# Editing a helical minibinder against glycine cleavage system H protein

The target is the glycine cleavage system H protein from leotiomyceta.

Target sequence: MSFAAARIASPLRSAFVAAPKVRVCSSSLRTASKPAWNAFSNTRRGFSQSTFWQAKKYTEQHEWVELSADNKTATIGITEYAANALGDVVYIELPSVDASVTAGETIGAVESVKSASDILSPVSGTVVETNTVLEDKPKTVNDSPEADGWFVKVEVTNPSELDGLMDEASYKASLEEDE

Starting binder: SLRELLRQIEDRMGAEVRRREMFEREIEEYRRQGLEGSAEYREAVYLFERAIRIYRAFKAYRPEVQERLRRAEQ

Predicted structure:
């Protein structure tokens, strides 16, 4: 088991260049509109926002991270691509609650019959929760890697660390390098 | 094949038994040296216990593969 990480972290960034999201319409509309404009603000009562999560970010090592709307808590797991590459997961080693983690540091490991892989944290902070379902049902990672198969929740110390991570489109482009 | 998967599971279980035994010997050596308070001793104990947990995980997984094989052959 090597943190030499023969993880698939390939530096093939060039494959990332999807079709031209050229920013030709840059001057547009700023004022109005954008994405989150819709009626979601109907809930002026101000509750329910506590469950709103930001869009996932991704690492080159196939971890995903999803930050809470208040920027305090990040949920971390592995992508469907990584789970498929591993095959059936039989054991997961997770950190202890209250452990300090640093972005880029190994925080756990996944074992399958086929291989083992380290899990690297995308963010720095303190572990506040681990997914105890995985202790009994590690296959949850294969069945629902990007939802129920989450690994840890971290109270983040530096949310700006997510600014350098890929969004979903960039991550998917990075996977399609030679088709 | 599912039969090859079962063989691989058994190979992994055997490897974890060997790791458990290796760490058990390391723990005994540290005890003889009076190093029970060291970080190295704590790490050896952790790895010993981890080998047991991984072994148990493969042991629990094996029946699921056996059942899949049984269904594929009926």
């Amino acid at each position: 088991m090597s943190f030499a990480a023969a993880r698939i972290a390939s530096p093939l960034r060039s494959a990332f260049v999807a079709a031209p999201k050229v920013r030709v319409c840059s001057s547009s509309l700023r004022t109005a509109s954008k994405p989150a404009w819709n009626a979601f603000s109907n809930t002026r009562r101000g509750f329910s926002q506590s469950t709103f999560w930001q869009a996932k970010k991704y690492t080159e090592q196939h971890e995903w991270v999803e930050l809470s709307a208040d920027n305090k808590t990040a949920t971390i797991g592995i992508t469907e691509y990584a789970a498929n590459a591993l095959g059936d997961v039989v054991y997961i080693e997770l950190p202890s609650v209250d452990a300090s983690v640093t972005a880029g540091e190994t925080i756990g490991a996944v074992e399958s019959v086929k291989s083992a892989s380290d899990i690297l944290s995308p963010v720095s902070g303190t572990v506040v929760e681990t997914n105890t379902v995985l202790e009994d049902k590690p296959k949850t990672v294969n069945d629902s890697p990007e939802a129920d198969g989450w690994f840890v929740k971290v109270e983040v110390t530096n949310p700006s660390e997510l600014d350098g991570l890929m969004d979903e489109a960039s991550y998917k482009a990075s996977l399609e390098e030679d088709e | 094949s599912l039969r090859e998967l079962l063989r691989q599971i058994e190979d992994r279980m055997g490897a974890e038994v060997r790791r458990r035994e290796m760490f058990e010997r390391e723990i005994e050596e540290y005890r003889r040296q009076g190093l029970e308070g060291s970080a190295e001793y704590r790490e050896a104990v952790y790895l010993f216990e981890r080998a047991i947990r991984i072994y148990r995980a493969f042991k629990a997984y094996r029946p699921e593969v056996q059942e899949r094989l049984r269904r594929a052959e009926q």

All structures here, and all calls on whether an edit strengthens, weakens or preserves binding, are computed rather than measured.

## Around target Y91, E93 and E111

Design 1 makes two edits, R to L at position 12 in helix 1 and R to E at position 50 in helix 2. Binder R12 forms a salt bridge with target E111 and a hydrogen bond to the target's S112 backbone, while binder R50 rests against target E93. The result is a large predicted loss, so the starting binder remains the baseline. The model cannot place this variant reliably. Removing two positive charges and adding a negative one near target glutamates is a plausible cause, though neither edit can be singled out.

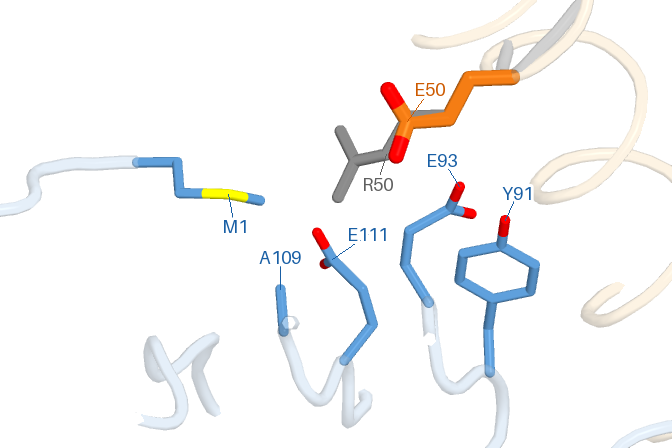
R to E at position 50, overlaid on the earlier pose, with the old side chain gray, the new one orange and target residues, including Y91, E93 and E111, blue. Throughout, dashed lines are the polar contacts of just the one model drawn; the description keeps to bonds found in a majority of the models.

Design 2 changes I to A at position 54 in helix 2, where isoleucine lies against target Y91 and E111. Predicted binding is essentially unchanged, and the edit is not kept. Alanine reaches only E111. As the binder shifts, its R12 gains a hydrogen bond to the target's S115 backbone and its Y46 loses one to target E93, so the changes may offset each other.

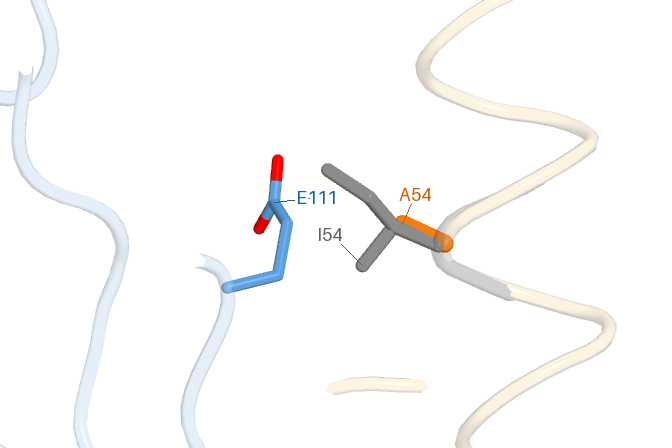
I to A at position 54, beside target E111.

Design 3 edits helix 2 twice, Y to R at position 46 and Y to M at position 61. Binder Y46 hydrogen-bonds to target E93, and binder Y61 hydrogen-bonds to target D88 while also touching V90 and V113. A large predicted loss follows, and both tyrosines stay. There is no dependable pose to inspect, but losing hydrogen-bonding rings at both ends of the helix's contact face could leave it poorly anchored.

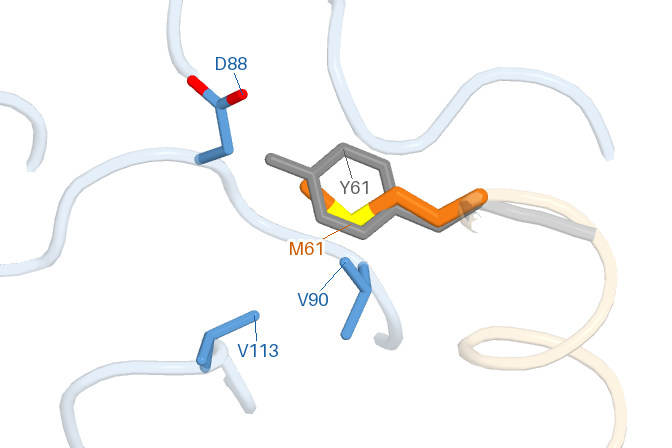
Y to M at position 61, overlaid on the earlier pose near target D88, V90 and V113.

Design 4 tries R to F at position 50, replacing the arginine beside target E93. This gives a predicted loss and is dropped. The ring touches target Y91 and E93, but the binder sits in a different pose. A positive side chain probably suits this acidic neighborhood better.

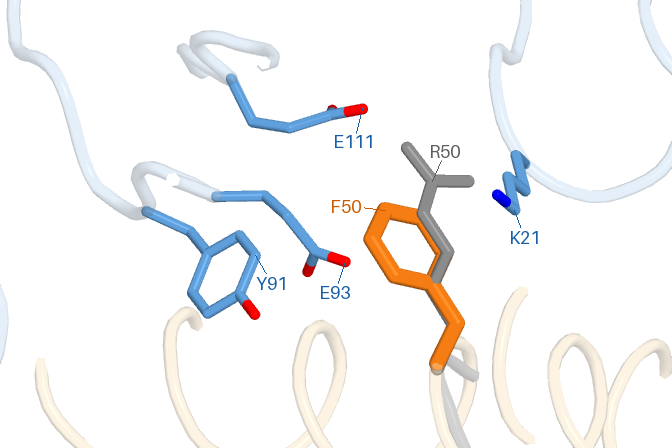
R to F at position 50, with target K21, Y91, E93 and E111.

Design 5 combines L to Y at position 5 in helix 1 with I to L at position 54. Binder L5 touches target V113, and binder I54 touches target Y91 and E111. The prediction is a wash, so the baseline holds. Both replacements keep the same partners, which suggests that these contacts do not demand an exact shape.

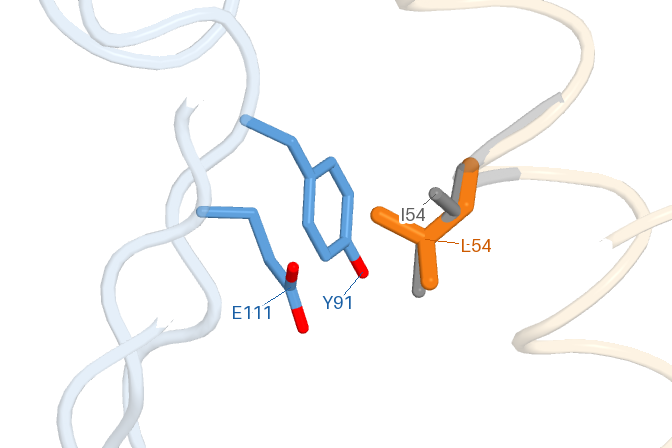
I to L at position 54, with target Y91 and E111.

## Target V90, V113 and the nearby acids

Design 6 makes A to L at position 15 in helix 1 and F to Y at position 58 in helix 2. Binder A15 has no consistent target partner, while binder F58 sits against target V90, S112 and V113. The pair brings a predicted gain and becomes the baseline. L15 still lacks a partner, Y58 touches target V90 and V113, and binder R12 loses its backbone hydrogen bond. These contacts do not explain the gain, and neither edit can take sole credit.

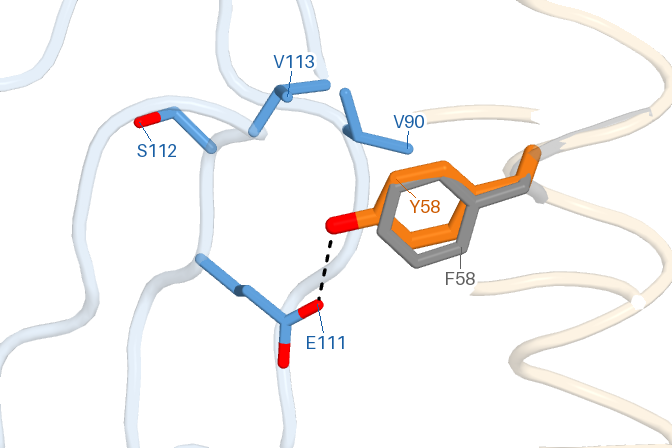
F to Y at position 58, among target V90, E111, S112 and V113.

Design 7 changes R to V at position 12, the binder's salt-bridge partner for target E111. The predicted loss is large, and arginine stays. Valine makes no lasting contact with the target. Because this edit comes alone, it is good evidence that R12 matters, probably through its charge and reach.

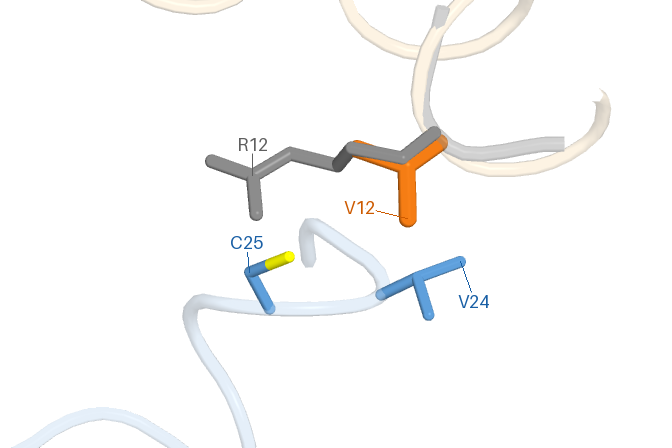
R to V at position 12, with target V24 and C25.

Design 8 makes Y to V at position 46, where tyrosine hydrogen-bonds to target E93. It comes out as a predicted loss and is set aside. Valine finds no steady partner, presumably because it is short and has no hydroxyl to offer the carboxylate.

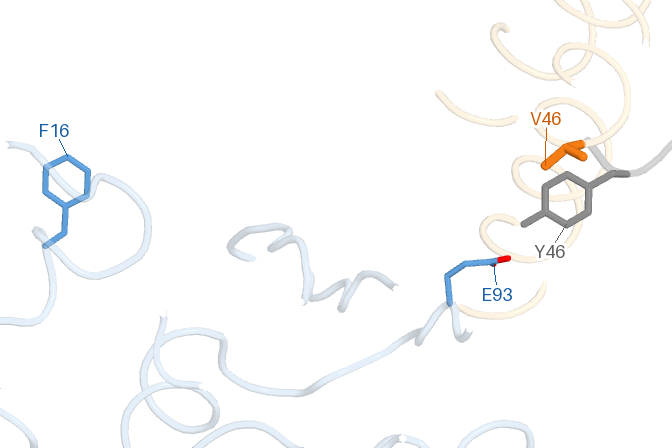
Y to V at position 46, with target F16 and E93.

Design 9 pairs Q to M at position 8 in helix 1 with Y to F at position 58. Both old residues touch target V113, and Y58 also meets target V90. There is no clear predicted gain or loss, and neither edit is kept. The replacements touch the same residues, while binder E64 comes close to the likewise negative target D88. The tyrosine hydroxyl looks dispensable in this pose, unless methionine masks its removal.

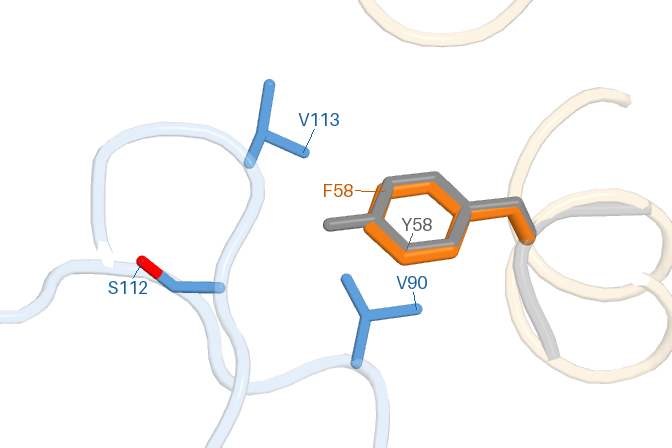
Y to F at position 58, beside target V90, S112 and V113.

## Binder helix 1 and the target's N-terminal region

Design 10 changes R to V at position 19 in helix 1, where arginine only grazes target A9. A predicted gain makes this the baseline. Valine settles against target L12, and binder R50 gives up a salt bridge it had formed with target E93. A compact hydrophobic side chain likely suits the target leucine better than a long charged one.

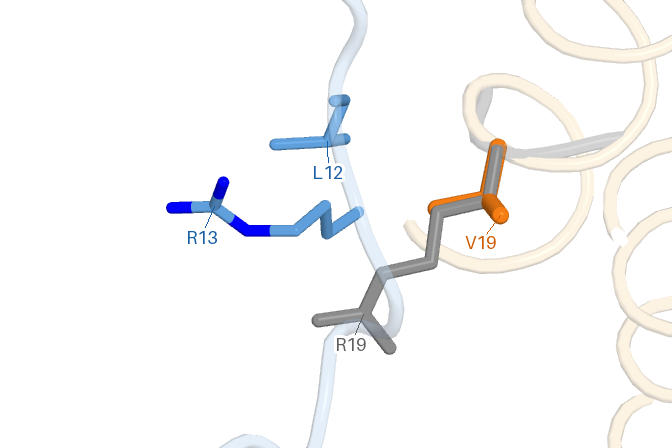
R to V at position 19, with target L12 and R13.

Design 11 makes E to M at position 16 in helix 1 and Y to L at position 58. Binder E16 has no regular partner. Binder Y58 touches target V90 and V113 and now hydrogen-bonds to the S112 backbone. Together the edits produce a large predicted loss and are discarded. Methionine reaches target F16, and leucine keeps both valine contacts but cannot make the hydrogen bond. Among other rearrangements, binder E64 loses a salt bridge to target K139. Removing the tyrosine may be the problem, but this pair cannot establish that.

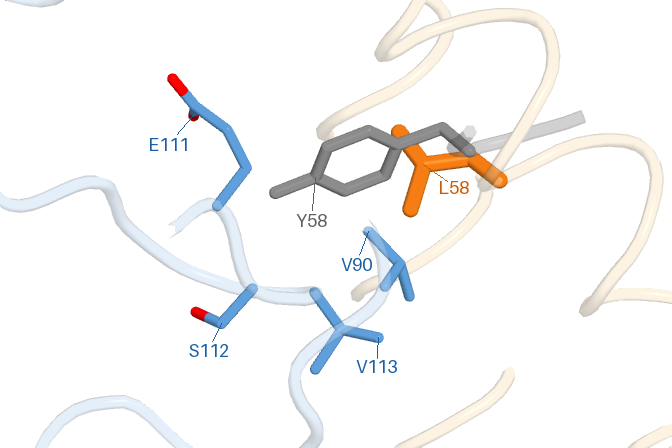
Y to L at position 58, among target V90, E111, S112 and V113.

Design 12 tries E to W at position 16, replacing the same unpartnered glutamate. The outcome is a predicted gain, and W16 joins the baseline. Tryptophan lies against target E111 and hydrogen-bonds to it. In the shifted pose, binder R12 adds contacts with target V113 and S115, binder R50 reaches target F16, and binder Y58 and Y61 leave V113. Trading a negative charge for a broad ring with an NH donor plausibly suits the target glutamate.

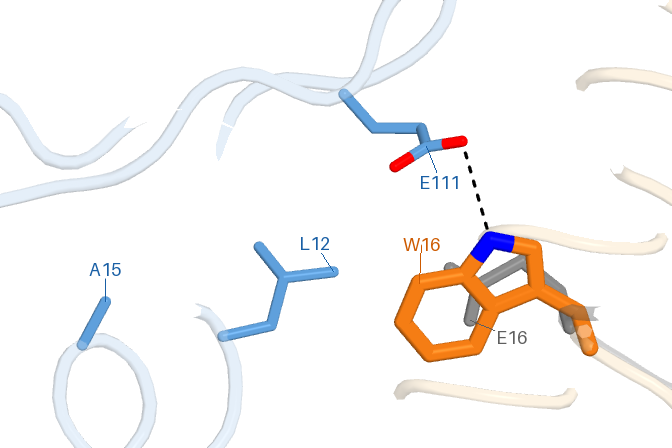
E to W at position 16, with target L12, A15 and E111.

## The cluster around target E111

Design 13 combines L to H at position 15 with Y to F at position 58. Binder L15 has no stable contact, while Y58 now touches target V90 and E111 and hydrogen-bonds to both E111 and the S112 backbone. This is a predicted loss, leaving the baseline as it is. Phenylalanine touches target V90, E111, S112 and V113 without either hydrogen bond, histidine finds no partner, and binder F23 and E26 lose hold of target R13. The hydroxyl may matter more than in design 9 because it now has partners, although position 15 could also contribute.

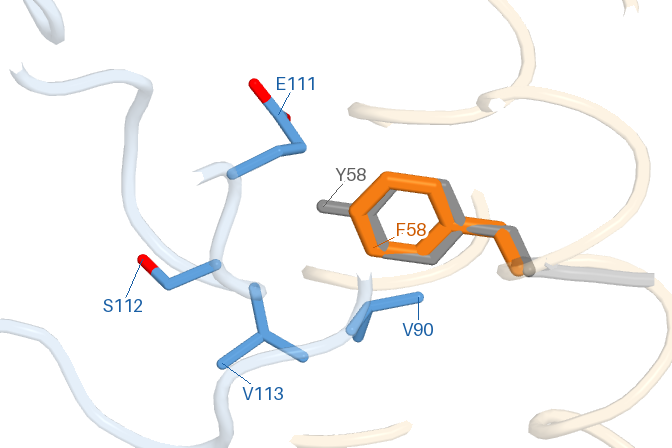
Y to F at position 58, with target V90, E111, S112 and V113.

Design 14 makes R to M at position 12 and R to K at position 50. Binder R12 pairs with target E111 and touches V113 and S115, while binder R50 lies against target F16 and Y91. The prediction shows a large loss, so both arginines stay. Lysine forms a salt bridge with target E93, but methionine only brushes target C25 and E111, and binder W16 loses its E111 contacts. Given design 7, removing R12 is the likelier cause.

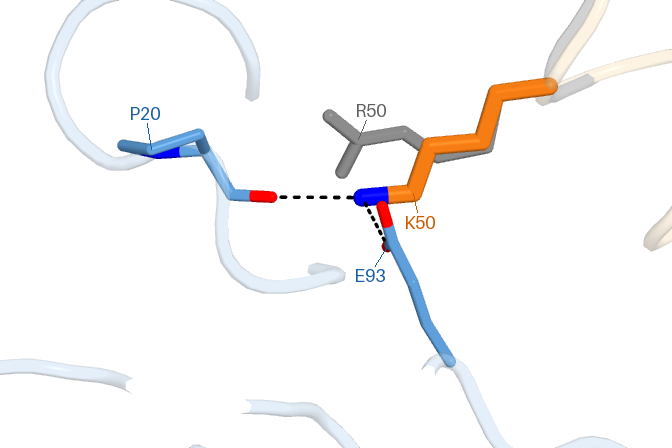
R to K at position 50, with target P20 and E93.

Design 15 tests Y to L at position 58 alone, replacing the tyrosine that engages target V90, E111 and S112. It gives a large predicted loss and is not kept. Leucine retains only V90, and binder R50 comes away from target F16 and Y91. Both designs with leucine here fare worse against their baselines than those with phenylalanine, suggesting that the ring matters beyond its hydroxyl.

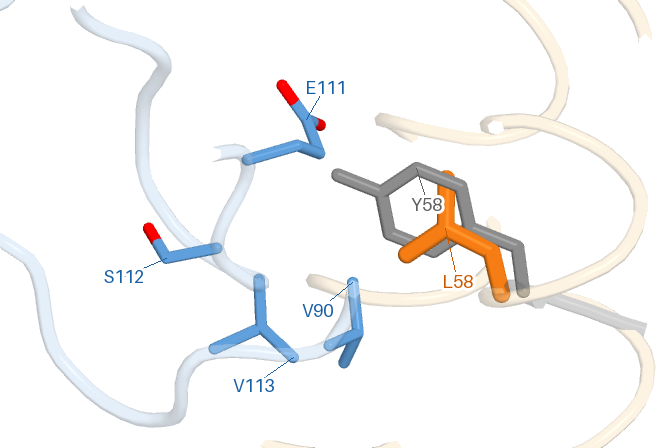
Y to L at position 58, beside target V90, E111, S112 and V113.

## The whole interface

The best binder is design 12, a large predicted gain over the start. It carries A to L at position 15, E to W at position 16, R to V at position 19 and F to Y at position 58.

Final binder: SLRELLRQIEDRMGLWVRVREMFEREIEEYRRQGLEGSAEYREAVYLFERAIRIYRAYKAYRPEVQERLRRAEQ

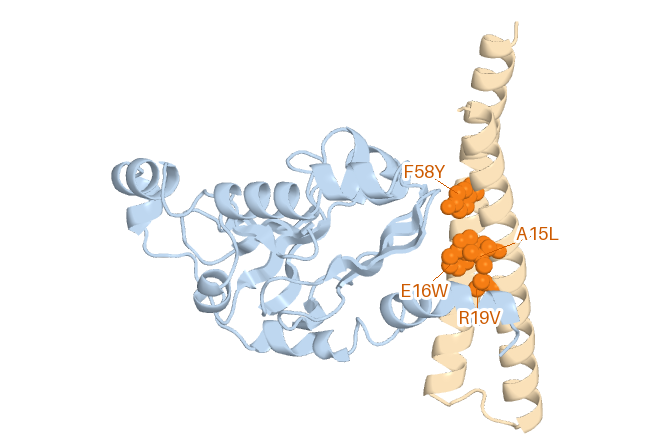
The final complex, with the target pale blue, the binder pale orange and side chains that differ from the start as orange spheres.

The predictions favor a binder that surrounds target E111 with hydrogen-bond donors: arginine at position 12, tryptophan at 16 and tyrosine at 58. Along helix 2, they favor tyrosine at 46 for target E93 and arginine at 50 near target F16 and Y91. Tyrosine at 61, facing target D88, also looks worth keeping, though it is never edited alone. Valine is preferred to arginine at 19, even though its contact with target L12 does not persist in the final model.

Binder positions 5, 8 and 54 appear tolerant of the replacements tried, and the role of L15 remains unclear. The edits to avoid, by these predictions, are uncharged residues at 12, leucine at 58, a short nonpolar side chain at 46 and removal of the positive charge at 50.